# Mutating a minibinder against holo-[acyl-carrier-protein] synthase

Our target was holo-[acyl-carrier-protein] synthase from a Gemmatimonadales bacterium.

Target sequence: MVSSVTLIGVGIDLIDLERVRTLLARKGEQAMTRFFSAGERDYLATRPDATGHAAARIAAKEAVYKAMQALDGARAIGWREIEVSRDGEGKPAIALHGLAARLSDESGGLRIQVSLTHSATSAGAIAIVEAP

Starting binder sequence: DDEDEDEEEVRALIEALLENLRRALGPDFLKDLEVVRAPAPADVRVTDSSAILTKDGIVLFVRKNGKIFEFRLVRRR

Predicted starting complex, target first:
Amino acid sequence: MVSSVTLIGVGIDLIDLERVRTLLARKGEQAMTRFFSAGERDYLATRPDATGHAAARIAAKEAVYKAMQALDGARAIGWREIEVSRDGEGKPAIALHGLAARLSDESGGLRIQVSLTHSATSAGAIAIVEAP
Amino acid sequence: DDEDEDEEEVRALIEALLENLRRALGPDFLKDLEVVRAPAPADVRVTDSSAILTKDGIVLFVRKNGKIFEFRLVRRR
Repeated sequence: MVSSVTLIGVGIDLIDLERVRTLLARKGEQAMTRFFSAGERDYLATRPDATGHAAARIAAKEAVYKAMQALDGARAIGWREIEVSRDGEGKPAIALHGLAARLSDESGGLRIQVSLTHSATSAGAIAIVEAP
Repeated sequence: DDEDEDEEEVRALIEALLENLRRALGPDFLKDLEVVRAPAPADVRVTDSSAILTKDGIVLFVRKNGKIFEFRLVRRR
């Protein structure tokens, strides 16, 4: 039996690492607290190439945000409401908070698949958002 | 030139992103898809990266250096 799911949306984003590097150099802690939860900031503090990892997570938040736009009210979702976490195998996963979490609950609990990566110059992400 | 280099970088990023997704979504979702460069549809105004689902696959618009690259995820032959 094939289970039925409703595809809410697909999102994609690509961001220049130099833009992120400049932002972090100019507004480090302000930028970090604007975009990232404490857990995300703790993770990034452990990485030798924090700019690439930060950029990939910003791209992932943007991709998820875009993928959720079919939901009424999704335009108001904030940066920290879409948290890039790690699952039990260490892979990136999405945790929703605030308005994003409420929209997910109203949709029956969204399933979010995310892929992110970065190169020397760019970071990118794709997100797939489904409802049961 | 610069546009060709940008296209190659975007394609490589898309292919890496899709490979990660195949593990999460199962082999049948993306097993027959390849990334094909295509021109933007004439009736679509795209100013940022986005994805459009169609019955036959996915159309990706990717912004890099002020240009929009359109890729289609199509079934291999």

Every structure and effect here came from a prediction model, and real binding may differ.

## L13->N/A24->F

We began in the binder's helix, where L13 packed on the target's L14 and A24 grazed the target's Q113. With both mutated, the variant came out behind the starting sequence in the prediction, so the start remained our working design.

N13 kept the target's L14 and hydrogen-bonded to its S122, while F24 lay against its K91. However, binder K64 lost its own bond to S122. Putting a polar amide beside a leucine may have cost more than the new contacts repaid.

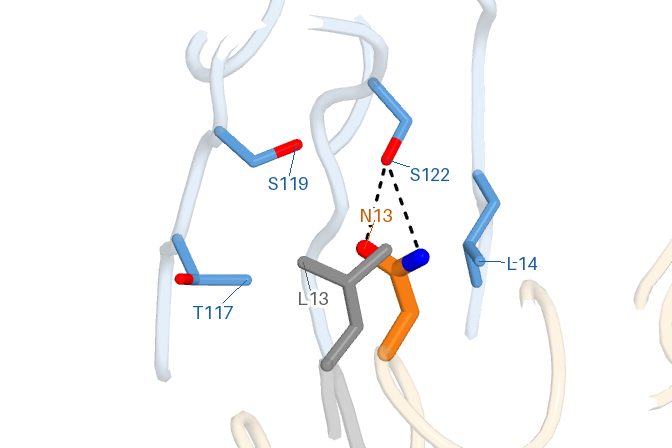
L13->N near target L14, T117, S119 and S122, with the old side chain gray, the new one orange and target residues blue. These views use one predicted model apiece and draw its polar contacts as dashes; the text follows the consensus of the predictions, so the two can differ.

## L17->I/L21->V

Further along the helix, L17 lay across target residues S115 to T117 and G124 to I126, and L21 touched S115 and I126. This variant was expected to be a much weaker binder, and no reliable complex emerged.

Both replacements branch close to the backbone, which suits a helix less well and probably changed their fit against the target's strands.

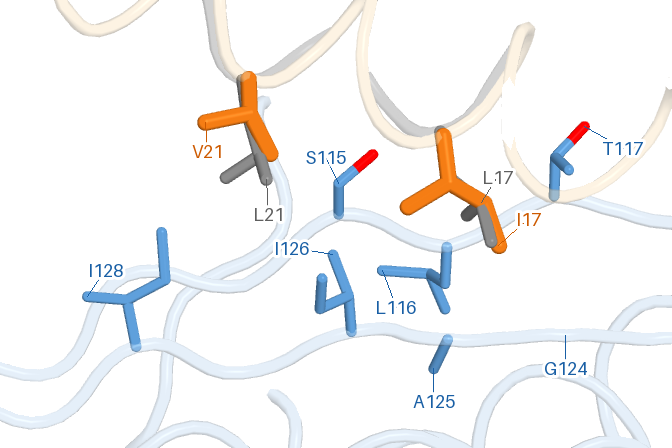
L17->I/L21->V by target S115 to T117, G124 to I126 and I128.

## D48->Y/R63->W

The binder's loop residue D48 formed a salt bridge with target K66, though it also sat near the like-charged D13. R63, on the binder's third strand, just reached target L14. The predicted effect was negative.

Y48 only brushed K66, and W63 found no lasting partner. The aromatics apparently offered little in exchange for the salt bridge.

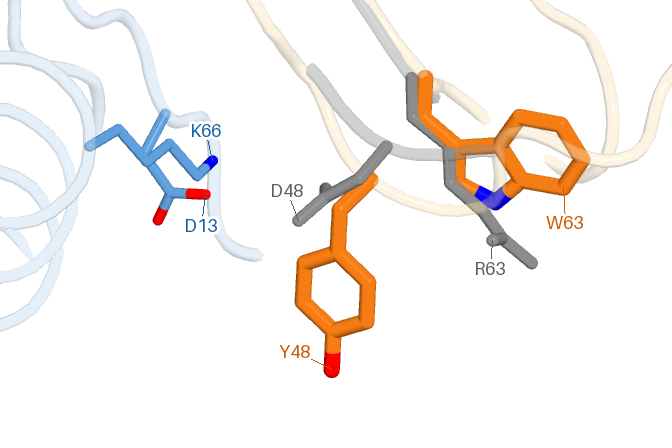
D48->Y/R63->W, with target D13 and K66.

## E9->M/L17->M/D48->F

Here the helix residue E9, hydrogen-bonded to target T121 and S122, changed along with the closely packed L17 and the salt-bridging D48. The variant fell far behind in the prediction, with its placement uncertain.

Losing polar anchors while reshaping a central side chain may have been too much, but we could not separate these effects.

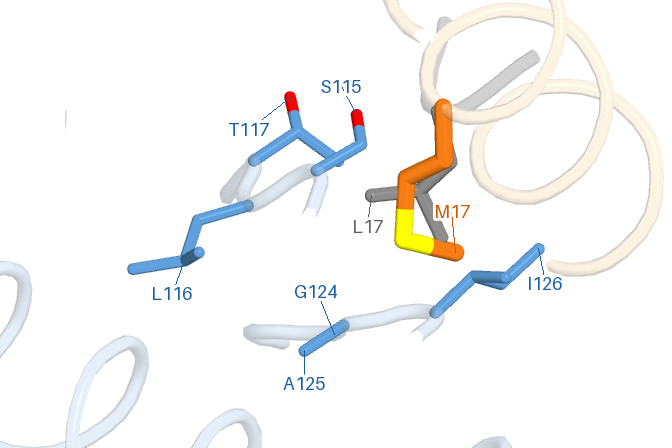
L17->M among target S115 to T117 and G124 to I126.

## E9->A/K64->E

Both original residues hydrogen-bonded to target S122. E9 also bonded to T121, and K64, on the third strand, paired with target D16. The predicted effect was strongly negative, and the binder could not be docked with confidence.

Alanine cannot make glutamate's side-chain bonds, and E64 would face another acid, so either mutation could have hurt.

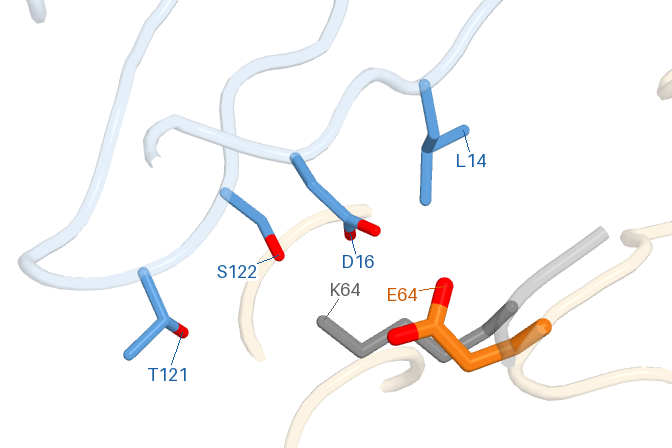
K64->E near target L14, D16, T121 and S122.

## A24->Q/F29->Y/I52->Y

A24 had only a glancing contact with target Q113. F29, in the loop after the helix, packed on target I128, while I52, on the second strand, had no regular partner. This variant came out ahead in the prediction and became the working design.

Q24 reached target K91. Y29 kept I128 and added a hydrogen bond to E130, as tyrosine's hydroxyl allows, while Y52 stayed out of contact. Binder N20 traded its bond to target S115 for one to the L116 backbone. The extra reach at 24 and 29 plausibly helped, though no mutation was tested alone.

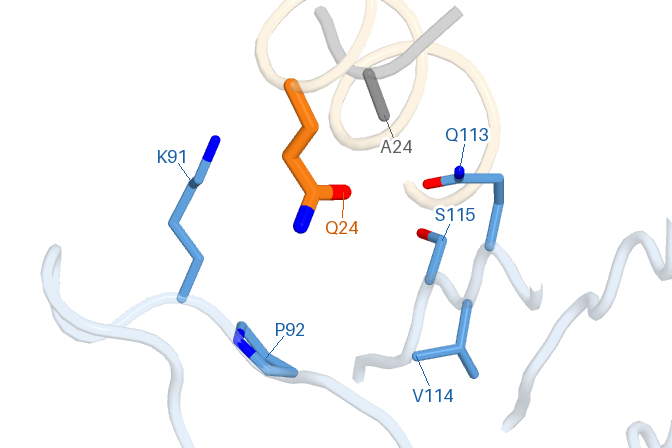
A24->Q beside target K91, P92 and Q113 to S115.

## E9->S/L30->Y/R63->S

These three residues were now marginal: E9 skimmed target T121, L30 skimmed I128 and R63 skimmed L14. We obtained a variant expected to be a weaker binder than the working design.

Y30 packed on target I128 and bonded to E130, but neither serine held a contact, and binder N20 lost its bond to the L116 backbone. A second tyrosine may have added little where Y29 already served.

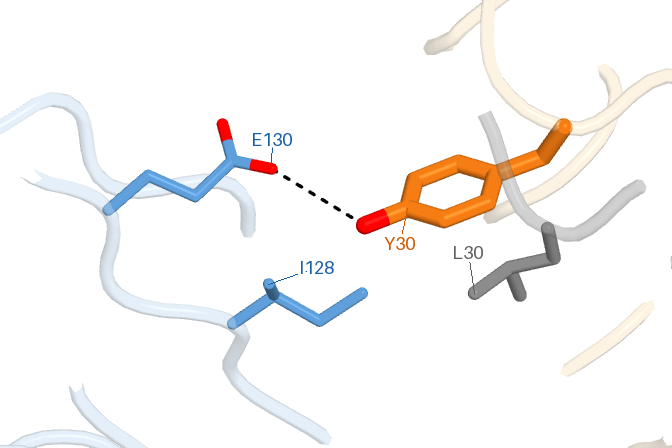
L30->Y next to target I128 and E130.

## L13->M/L53->I

L13 now packed on target L14, T117 and G124, and L53, on the second strand, on target L7 and V10. The prediction came out about level, and we kept the working design.

M13 retained the target's L14 and G124 and exchanged T117 for S122 and A123. I53 kept the same partners. Both sites seemed to tolerate a similar hydrophobic side chain.

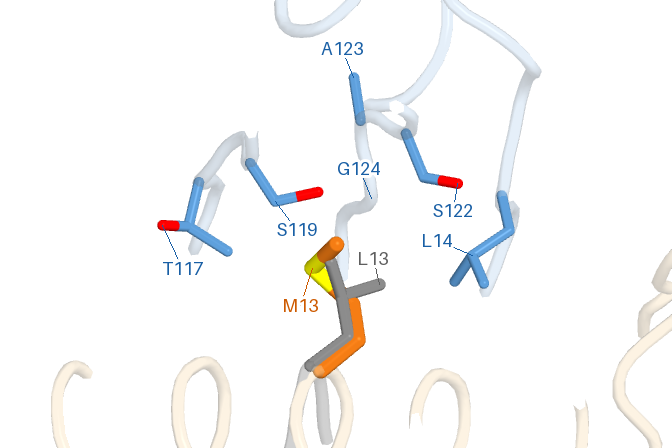
L13->M with target L14, T117, S119 and S122 to G124.

## Y29->F/S49->G

Y29 held target I128 and E130. S49, on the second strand, packed on target I12 and made a backbone hydrogen bond to K66. In the prediction, this pair finished far behind.

F29 still touched I128 but lost the bond to E130. G49 kept the backbone bond but lost I12, and neighboring binder D48 lost its salt bridge. Glycine may also have loosened the strand, compounding the missing hydroxyl.

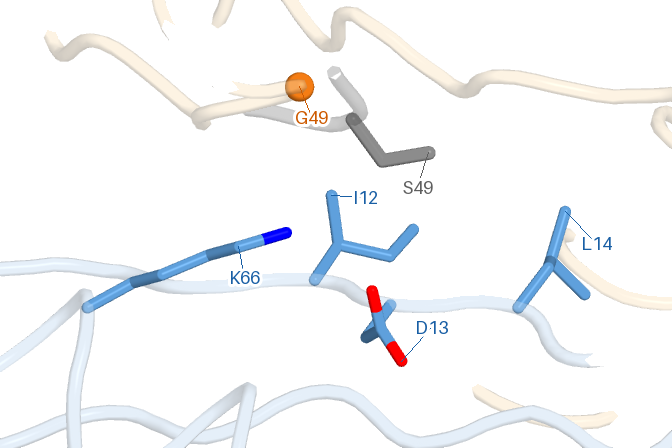
S49->G near target I12, D13, L14 and K66.

## Q24->Y/Y29->D/K64->A

Q24 rested on target K91, Y29 engaged I128 and E130, and K64 bonded to D16 and S122. The predicted effect was sharply negative, leaving no dependable binding geometry.

Aspartate at 29 would remove the ring and bring negative charge toward E130, while alanine at 64 would erase a salt bridge. Y24's share was unclear.

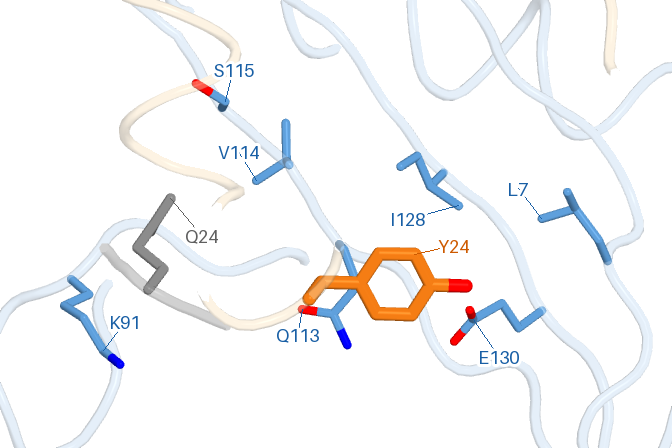
Q24->Y, laid onto the earlier design's pose, with target L7, K91, Q113 to S115, I128 and E130.

## L17->I/S50->P/L53->R

L17 sat on the target strands around T117 and I126, S50 lightly touched target I12, and L53 covered L7 and V10. The result was expected to be a far weaker binder, and the model could not settle on an arrangement.

Proline tends to disrupt a strand, and arginine would put charge on a greasy patch, so I17 need not have been the cause.

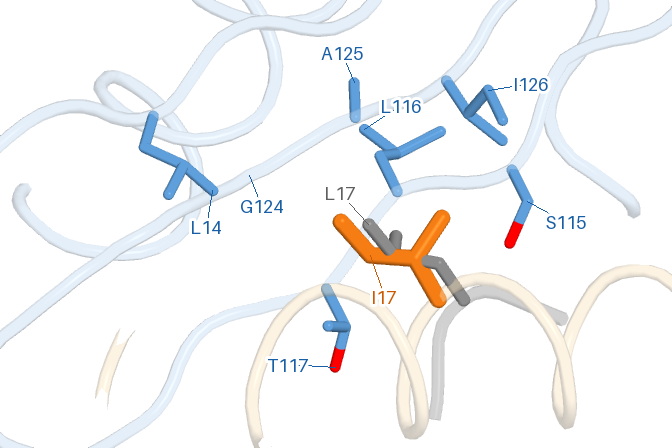
L17->I with target L14, S115 to T117 and G124 to I126.

## L17->R/L18->Y

This variant changed L17, spanning those same strands, and its neighbor L18, which scarcely reached target I126. It landed far behind in the prediction, without a trustworthy complex.

A long, charged arginine was probably hard to bury there, and the tyrosine may have added crowding.

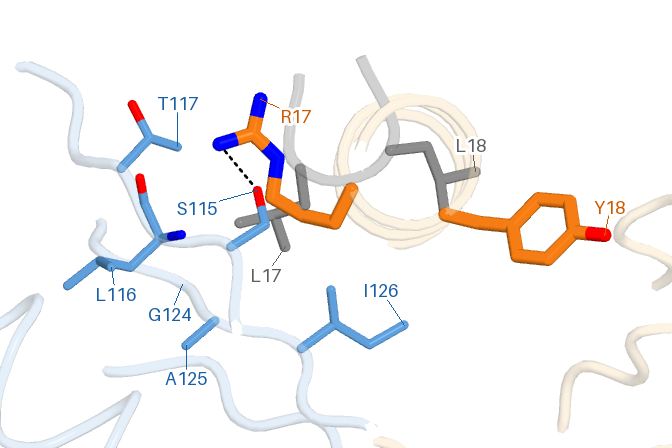
L17->R/L18->Y by target S115 to T117 and G124 to I126.

## Y29->Q/I58->V

Y29 was again the residue on target I128 and E130, while I58, on the third strand, brushed target V10. Here the predicted effect was negative.

Neither replacement kept a stable contact. Glutamine can donate hydrogen bonds, but it perhaps needed a ring's packing to hold it near E130.

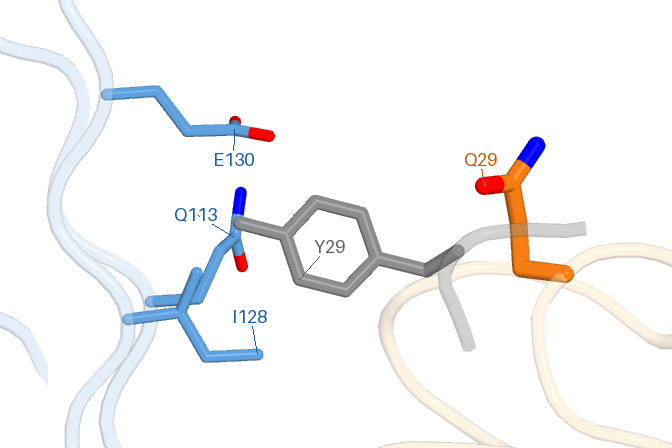
Y29->Q near target Q113, I128 and E130.

## L17->H/S49->A

L17 packed across the target strands, with a backbone hydrogen bond to S115, and S49 contacted target I12 and K66. This variant was expected to be a stronger binder, and we carried both mutations into the working design.

H17 kept most of the packing and hydrogen-bonded to target S115 and T117. A compact polar ring seems suited to a patch mixing hydroxyls with hydrophobic groups. A49 kept its predecessor's contacts and added target L14, a natural partner for a methyl group.

Binder N20 regained its bond to target S115, although D48 lost its salt bridge and L60 and V62 lost packing. The credit belonged to the pair.

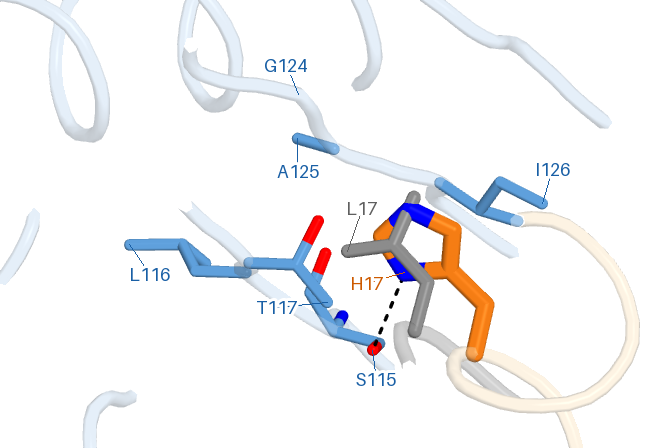
L17->H against target S115 to T117 and G124 to I126.

## H17->Y/L21->A/I58->V

H17 bonded to target S115 and T117, L21 now covered Q113 to S115, and I58 packed on V10. The prediction put this variant far behind and gave it no convincing position.

Tyrosine may have been too long for the histidine's site, while both smaller residues would give up packing.

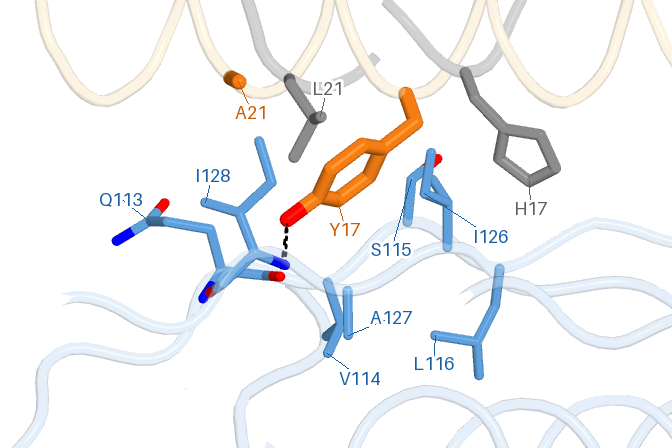
H17->Y/L21->A with target Q113 to L116 and I126 to I128.

## L13->Y/Y29->Q/V62->A

L13 leaned on target L14, Y29 on I128 and E130, and V62, on the third strand, faintly on I12 and L14. The predicted effect was heavily negative, with the complex poorly defined.

Q29 had already appeared in a variant that fell behind. Extra bulk at 13 and a gap at 62 could have deepened the loss.

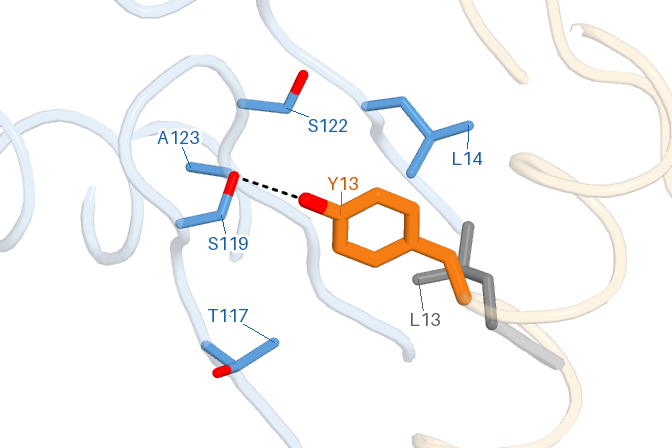
L13->Y near target L14, T117, S119, S122 and A123.

## N20->R/A51->P/L53->V

N20 hydrogen-bonded to target S115. On the binder's second strand, A51 lay against target V10 to I12, and L53 against L7 to V10. A much weaker binder was expected from this combination, which could not be placed reliably.

Proline probably distorted that closely fitted strand, though the longer arginine and shorter valine may also have contributed.

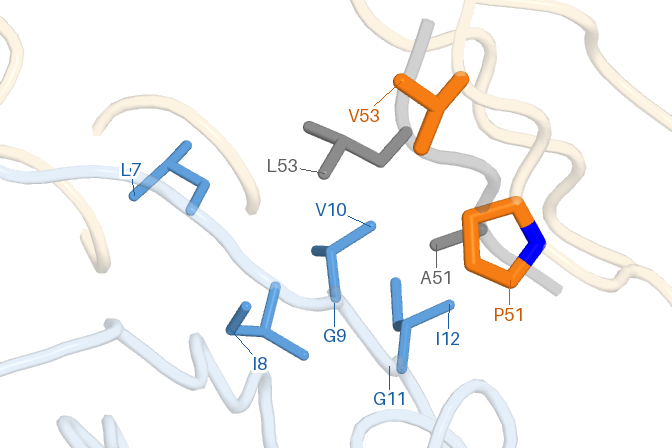
A51->P/L53->V, laid onto the earlier design's pose, along target L7 to I12.

## S50->E/V62->I

S50 and V62 both made slight contact with target I12, and V62 also with L14. The predicted effect was positive, so this became the working design.

I62 packed properly on I12, suggesting that its extra carbon closed a gap. E50 only grazed target I12 and K66. Attraction to that lysine was possible, but no salt bridge appeared.

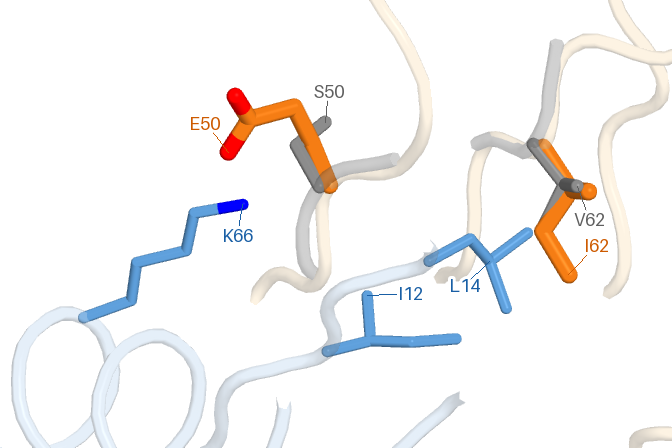
S50->E/V62->I by target I12, L14 and K66.

## K31->I/L53->F

The loop residue K31 flicked past target M1 and V2, while L53 packed on target L7 and I8. This variant came out far behind in the prediction, with no clear docking mode.

Phenylalanine may have been too bulky where leucine and isoleucine had fitted. K31's faint contacts explained little.

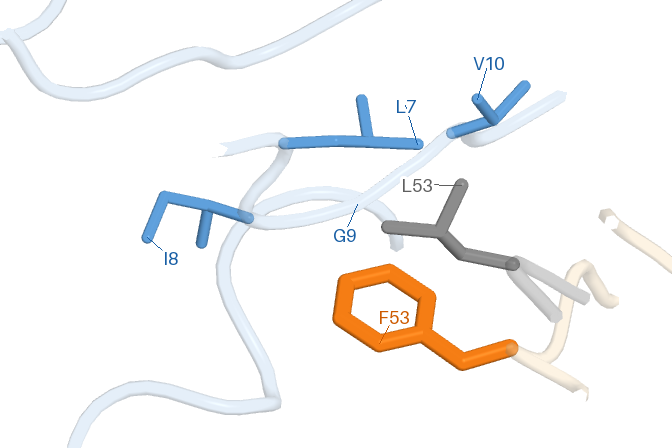
L53->F beside target L7 to V10.

## The resulting design

The best design overall carried L17->H/A24->Q/F29->Y/S49->A/S50->E/I52->Y/V62->I. It came out far ahead of the start in the prediction, with a confidently modelled interface.

Final binder sequence: DDEDEDEEEVRALIEAHLENLRRQLGPDYLKDLEVVRAPAPADVRVTDAEAYLTKDGIVLFIRKNGKIFEFRLVRRR

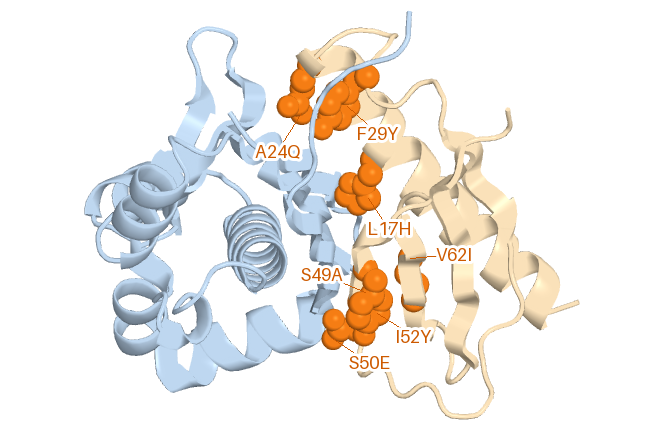
The whole final complex, with the target pale blue, the binder pale orange and side chains that differ from the start as orange spheres.

## What this target wants

The predictions favored a binder helix lying across the target's strands, with histidine at 17 packing on T117, A125 and I126 and bonding to S115. Around it, they favored leucine or methionine at 13, leucines at 21 and 25, and amides at 20 and 24 that bonded to the target's backbone at L116 and V114. At 29 they preferred tyrosine, which both covered target I128 and bonded to E130.

Along the target's L7 to L14 stretch, they favored hydrophobic side chains of fitting size: alanine at binder positions 49 and 51, leucine or isoleucine at 53, and isoleucine at 58 and 62.

They disfavored variants with glycine or proline in the binder's second strand, arginine or tyrosine at 17, charge or an aromatic ring at 53, no ring at 29, or no lysine at 64. Because mutations always came in groups, each of these preferences remains an inference.